Biochemist: An exposed leucine sits among glutamates on a helix of our target, the putative MazG catalytic core protein, an NTP pyrophosphohydrolase from Streptomyces.

The target sequence is: MTDHPALSPTPDLWTDIEHLWTWLDTHRPLDGPEALLLRILKLSEEVGEVAEAVIGATGQNPRKGSSHTWEDVQAELCDVVITALVVLRTLTPEAREVLTEHVGRVRERSLGGEGTEPRSGRRPSR

The starting 66-residue minibinder is: SPPEEKGREIALRVVELLLKHPGDKLQDVVLRTQKEYGATDEERVYTLLDLLVYVPAVKIYQELFQ

Modelled complex:
Amino acid sequence: MTDHPALSPTPDLWTDIEHLWTWLDTHRPLDGPEALLLRILKLSEEVGEVAEAVIGATGQNPRKGSSHTWEDVQAELCDVVITALVVLRTLTPEAREVLTEHVGRVRERSLGGEGTEPRSGRRPSR
Amino acid sequence: SPPEEKGREIALRVVELLLKHPGDKLQDVVLRTQKEYGATDEERVYTLLDLLVYVPAVKIYQELFQ
Repeated sequence: MTDHPALSPTPDLWTDIEHLWTWLDTHRPLDGPEALLLRILKLSEEVGEVAEAVIGATGQNPRKGSSHTWEDVQAELCDVVITALVVLRTLTPEAREVLTEHVGRVRERSLGGEGTEPRSGRRPSR
Repeated sequence: SPPEEKGREIALRVVELLLKHPGDKLQDVVLRTQKEYGATDEERVYTLLDLLVYVPAVKIYQELFQ
């Protein structure tokens, strides 16, 4: 056992998310019924920026060529993750627990399906 | 006007402005346009709901065609 990341000095992700949420709450407090939707709209924009970066990295616009790199795609994905976690924290102070439980349910469906049954049991979203 | 219809009108104007002025920041365009239309709180909500769908498409269109 040559790698023990459990003692890493790297800051806890959720501590960083809490600081970002607190900064946002201080400088752009929720005010009126649309403020939550503006935070979600930022997430929608960032999803579009992931697509923009992929299009640019693959050169799908001949006029622009390779306008982006795959490192740009990674950066946009990081922004999506960060924004989604800040929005989740806006909805609930238990954002870590909510996400952790949800990831657990997803893992159980994936690993259980590999070992015991076909994937045909997936339910449609409503 | 029903608030859904005015909200959509505002959202479509935001889309137009983003396409004409691609350097403008999304939130600034949204807030300015809602103010210019005198949007009520309900109309502001409908604007934002439409934009959740429209904005990703604007980003894709801008990269593909502009």

Structural biologist: The structures and outcomes are all computed rather than measured, so read every effect on binding as a prediction.

Biochemist: What does V30M do to the binder's affinity?

Structural biologist: It lowers predicted affinity. Val30, on binder helix 2, only grazes that leucine, target Leu41. The mutant has no reliable placement, and so slight a contact hardly explains the loss.

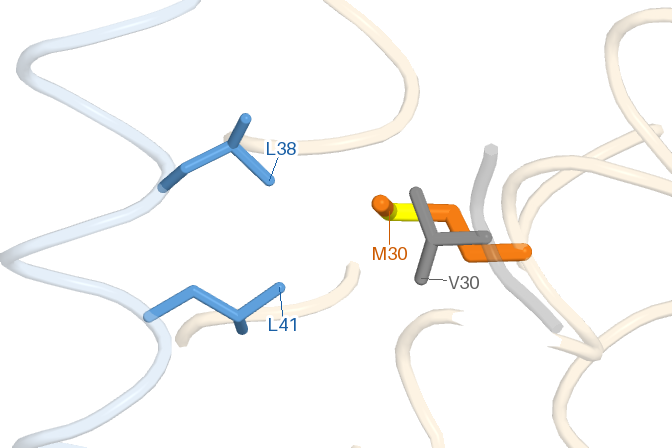
V30M near target Leu38 and Leu41, with the old side chain gray, the new one orange and target residues blue. Dashes in these pictures mark polar contacts in a single prediction; the text follows the consensus of the predictions, so the two can differ.

Biochemist: Is V45L better, worse or the same as the current lead, our starting design?

Structural biologist: About the same, as modelled. Val45, on binder helix 3, rests against target Leu37. Leucine also reaches target Pro33 and Glu34, without evident benefit, so valine stays.

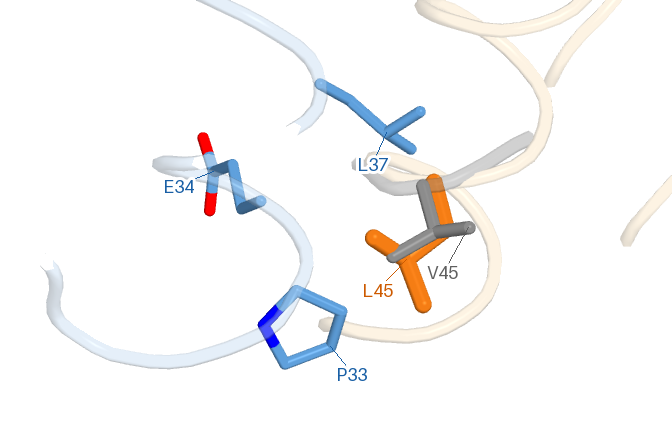
V45L with target Pro33, Glu34 and Leu37.

Biochemist: Is V55L an improvement?

Structural biologist: No, a large predicted step backward. Val55, on binder helix 3, lies against target Glu45, and the mutant cannot be placed with confidence. Perhaps the longer side chain lacks room.

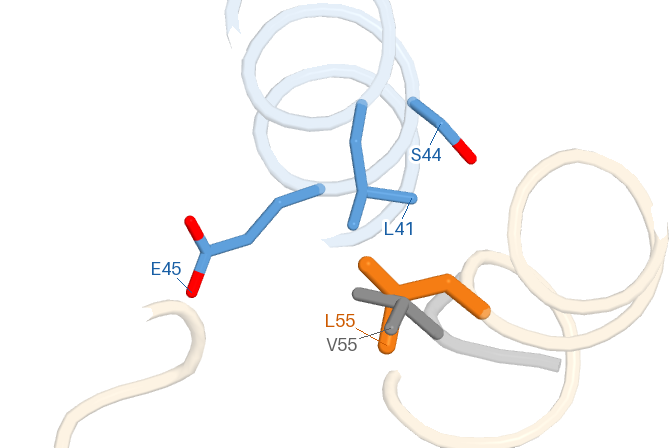
V55L with target Leu41, Ser44 and Glu45.

Biochemist: How does L51V affect affinity?

Structural biologist: Computed affinity falls sharply. Leu51, on the same binder helix, presses against target Leu41. The mutant's position is uncertain, but valine may be too short to maintain that hydrophobic contact.

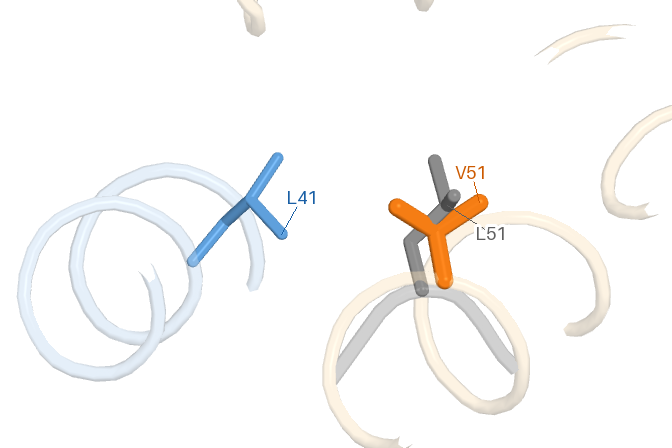
L51V with target Leu41.

Biochemist: How does L64N compare with the current lead?

Structural biologist: Far worse, by prediction. Leu64, near the end of binder helix 3, covers target Ile55. The mutant finds no dependable fit, plausibly because a polar amide is a poor partner for that hydrocarbon surface.

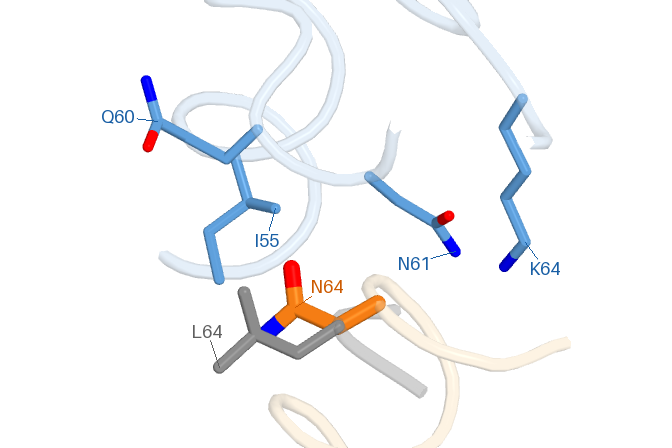
L64N, laid onto the earlier design's pose, with target Ile55, Gln60, Asn61 and Lys64.

Biochemist: Does I60M improve binding?

Structural biologist: No, it's predicted to be on par. Ile60, on binder helix 3, meets target Ala51. Methionine adds target Ile55, and binder Glu63 now touches target Gly56. The extra contact brings no clear gain, so isoleucine stays.

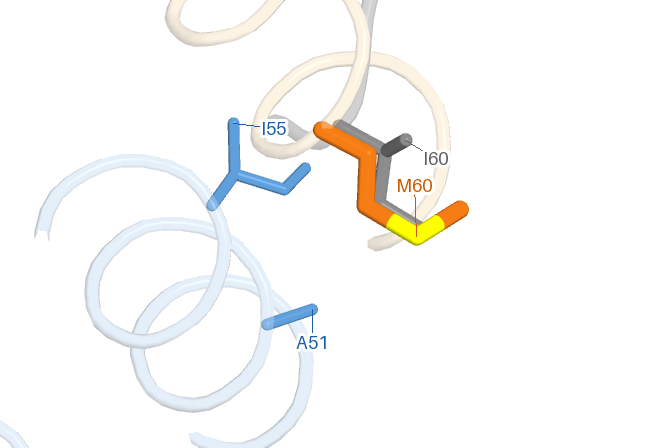
I60M with target Ala51 and Ile55.

Biochemist: What does L48G do to affinity?

Structural biologist: It greatly lowers modelled affinity. Leu48, on binder helix 3, nestles among target Glu34, Leu37 and Leu38. The mutant has no convincing placement. Glycine removes the side chain that fills this space and may also loosen the helix.

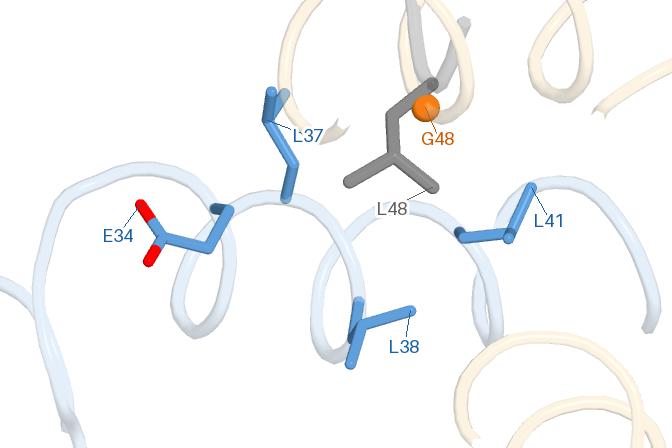
L48G with target Glu34, Leu37, Leu38 and Leu41.

Biochemist: Is L48N better, worse or the same as the current lead?

Structural biologist: Far worse in the prediction, again without a trustworthy arrangement. Asparagine is polar and shorter than leucine, which suggests that target Leu37 and Leu38 need a hydrophobic partner here.

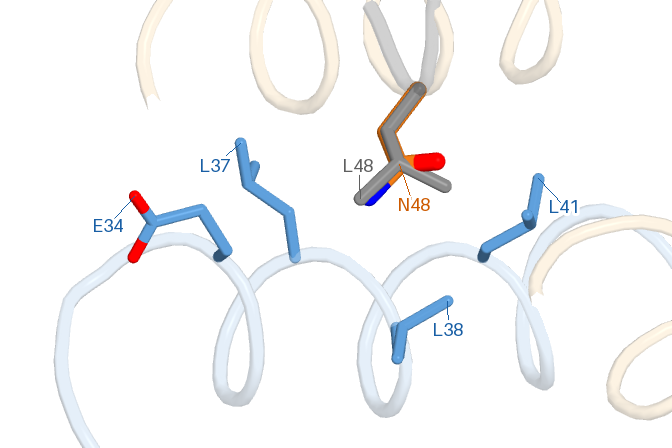
L48N with target Glu34, Leu37, Leu38 and Leu41.

Biochemist: Is K59R an improvement?

Structural biologist: No, a predicted step backward. Lys59, on binder helix 3, lies over target Gly48 and forms salt bridges with target Glu45 and Glu49. The mutant's contacts are unresolved. Arginine keeps the charge, so its broader tip may fit less well.

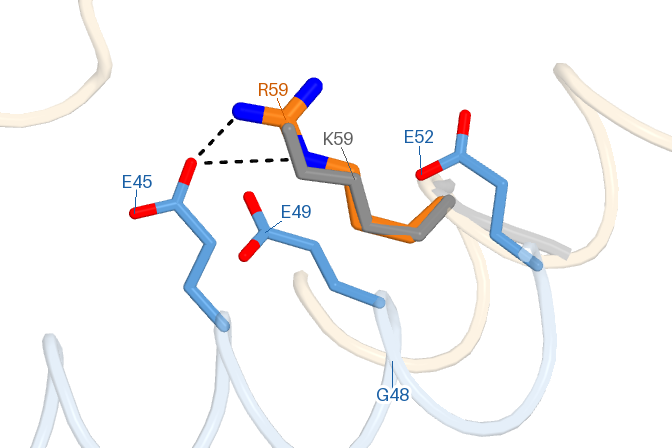
K59R with target Glu45, Gly48, Glu49 and Glu52.

Biochemist: What happens to affinity with L64F?

Structural biologist: It is expected to drop. Binder Leu64 sits against target Ile55, whereas this mutant has no settled position. Phenylalanine costs less than asparagine, suggesting that hydrophobicity helps but shape matters too.

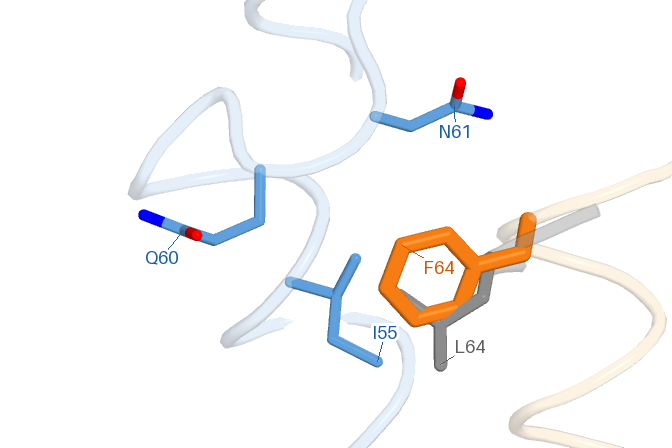
L64F with target Ile55, Gln60 and Asn61.

Biochemist: Is L52I better, worse or the same?

Structural biologist: Far better, as predicted binding goes, and it becomes the current lead. On binder helix 3, either residue contacts target Ile40 and Leu41 and makes a backbone hydrogen bond with target Ser44. Isoleucine's branching may fit more snugly, but the unchanged contacts don't explain the gain.

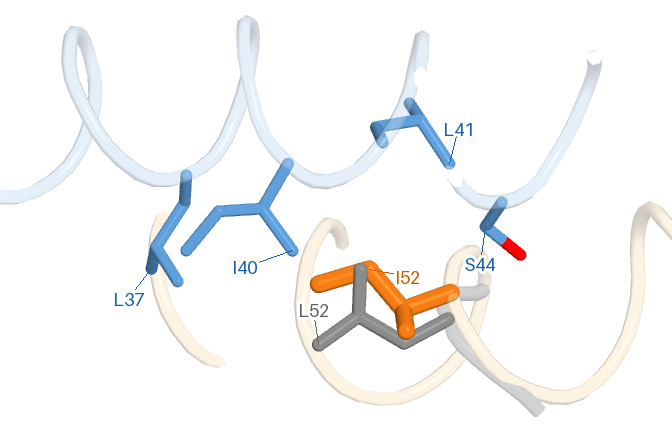
L52I with target Leu37, Ile40, Leu41 and Ser44.

Biochemist: Does adding D41S improve on that?

Structural biologist: Yes, a predicted improvement, and it is carried forward. Asp41, early in binder helix 3, holds a negative charge near target Glu34. Neutral serine only brushes that glutamate, so relief of repulsion is the likely reason.

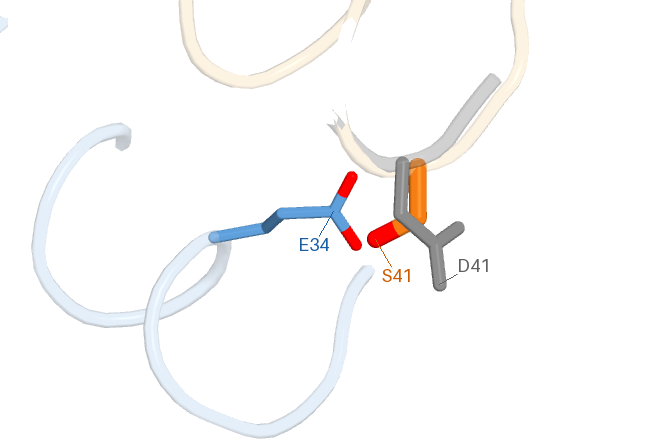
D41S with target Glu34.

Biochemist: What does P56L do to affinity?

Structural biologist: It lowers computed affinity steeply. Pro56, within binder helix 3, fits against target Ser44, and the mutant cannot be positioned reliably. Leucine usually suits helices better, but proline's compact ring, or a bend it imposes, may matter here.

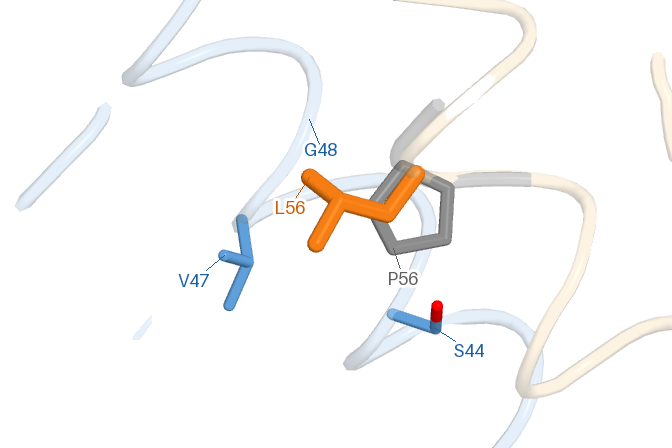
P56L with target Ser44, Val47 and Gly48.

Biochemist: Where does Q66F stand against the current lead?

Structural biologist: It's predicted to be worse. Gln66, at the binder's tail, makes a backbone hydrogen bond with target Arg63. Phenylalanine merely skims target Asn61, Arg63 and Lys64, while binder Gln62 and Glu63 lose their backbone hydrogen bonds with Lys64. The ring probably unsettles the fit along this target loop.

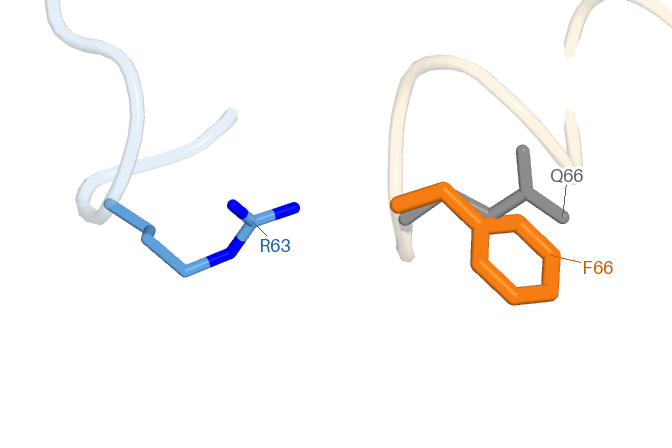
Q66F with target Arg63.

Biochemist: Is Q34M an improvement?

Structural biologist: Yes, modelled binding improves, and the mutation joins the current lead. Gln34, on binder helix 2, has no persistent target contact. Methionine lightly touches target Leu30, and binder Ser41 gains a hydrogen bond to target Glu34, so the benefit may be partly indirect.

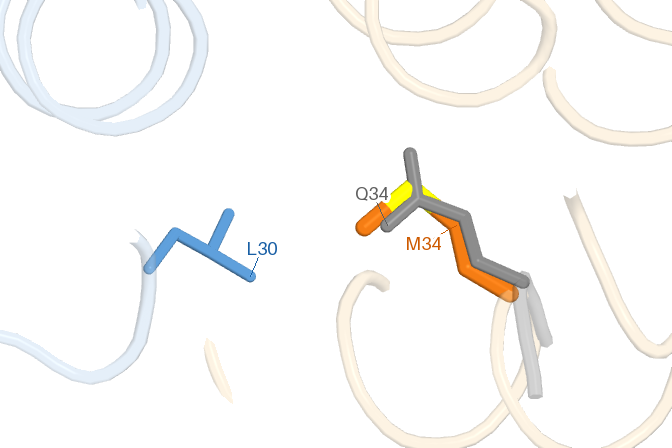
Q34M with target Leu30.

Biochemist: How does E63Q affect affinity?

Structural biologist: Predicted affinity holds steady, so glutamate stays. Glu63, late in binder helix 3, sits near the like charge of target Glu52 but forms a salt bridge with target Lys64. Glutamine removes the repulsion, while trading that bridge and a backbone bond to Lys64 for a plain hydrogen bond. The effects may cancel.

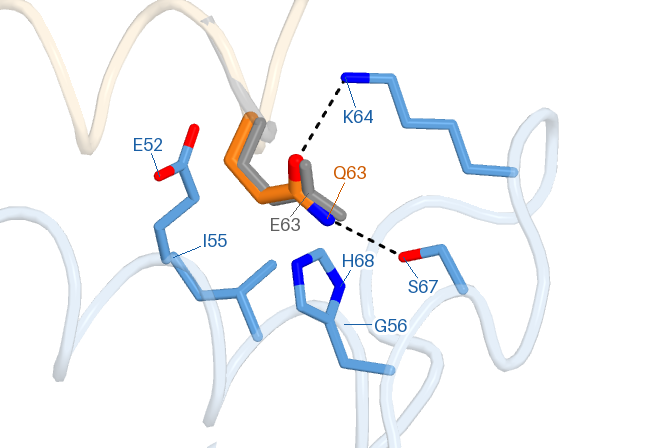
E63Q with target Glu52, Ile55, Gly56, Lys64, Ser67 and His68.

Biochemist: Is L49M better, worse or the same?

Structural biologist: About the same by prediction, and it isn't kept. Both side chains reach from binder helix 3 to target Leu37, which seems to accept either hydrophobic partner.

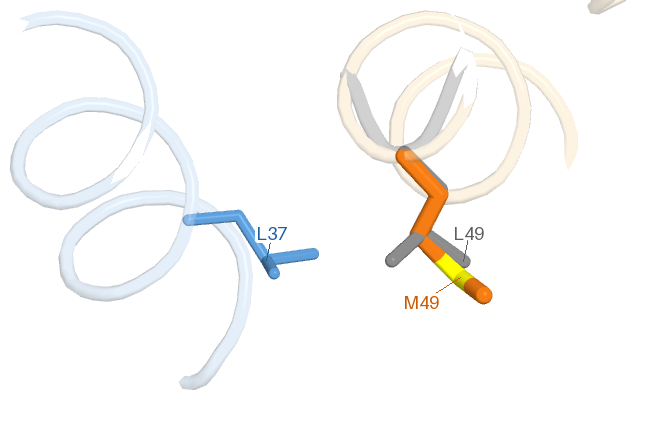
L49M with target Leu37.

Biochemist: Does L48K improve on the current lead?

Structural biologist: No, it's a large computed setback. Binder Leu48 now lies against target Glu34 and Leu37, and the mutant has no credible placement. Despite the nearby glutamate, lysine's charge is probably a poor substitute for hydrophobic packing.

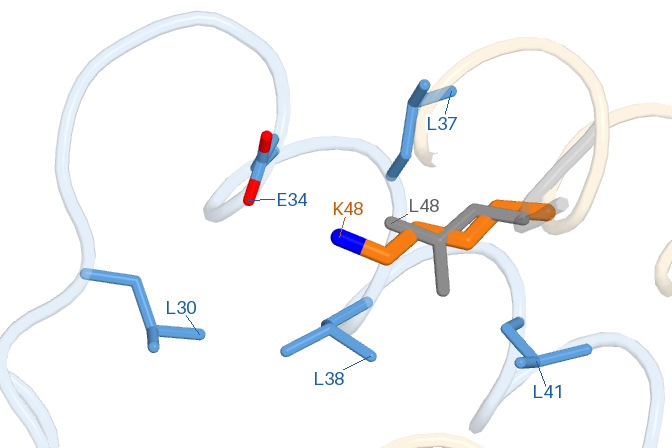
L48K with target Leu30, Glu34, Leu37, Leu38 and Leu41.

Biochemist: What does Q62W do to affinity?

Structural biologist: Nothing meaningful in the prediction, so glutamine stays. Gln62, on binder helix 3, has a backbone hydrogen bond with target Lys64. Tryptophan only grazes target Glu52 and Lys64, but binder Phe65 gains a backbone hydrogen bond with target Arg63, perhaps compensating.

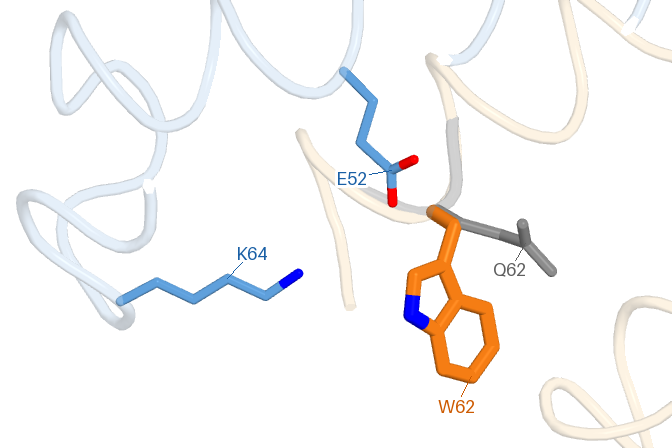
Q62W with target Glu52 and Lys64.

Biochemist: Which design is best overall?

Structural biologist: The one carrying L52I, D41S and Q34M. It is predicted to bind far better than the start, with a confidently modelled interface.

Its sequence is: SPPEEKGREIALRVVELLLKHPGDKLQDVVLRTMKEYGATSEERVYTLLDLIVYVPAVKIYQELFQ

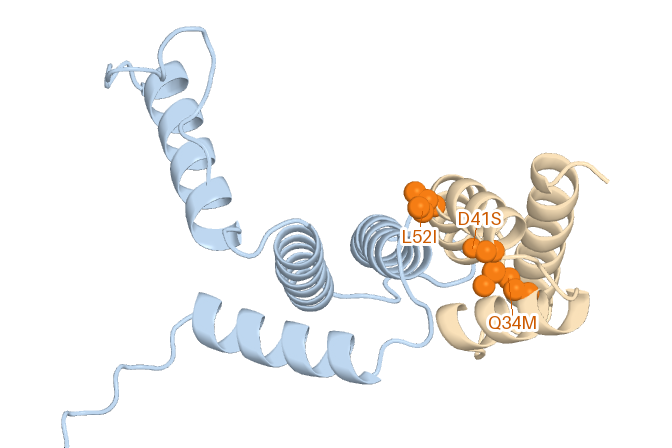
The whole final complex, with the target pale blue, the binder pale orange and side chains that differ from the start as orange spheres.

Biochemist: So what does this target want from a binder?

Structural biologist: The predictions favor a closely fitted hydrophobic face on binder helix 3. That means Leu48 against target Leu37, Leu51 and Ile52 around target Leu41, and Leu64 against target Ile55. Between them, they favor compact binder residues, Val55 and Pro56, over target Glu45 and Ser44. For the target's acidic side chains, they favor binder Lys59 between Glu45 and Glu49, and neutral binder Ser41 beside Glu34. At the edges, they prefer binder Met34 near target Leu30 and binder Gln66 along the target loop.

Binder positions 45, 49, 60, 62 and 63 tolerate the mutations tried, though added contacts alone bring no predicted gain. The models argue against glycine or polar residues at binder position 48, a shorter side chain at 51, and asparagine or phenylalanine at 64. They also disfavor extra bulk at 30, 55, 56, 59 and 66, and an acid at 41 facing target Glu34.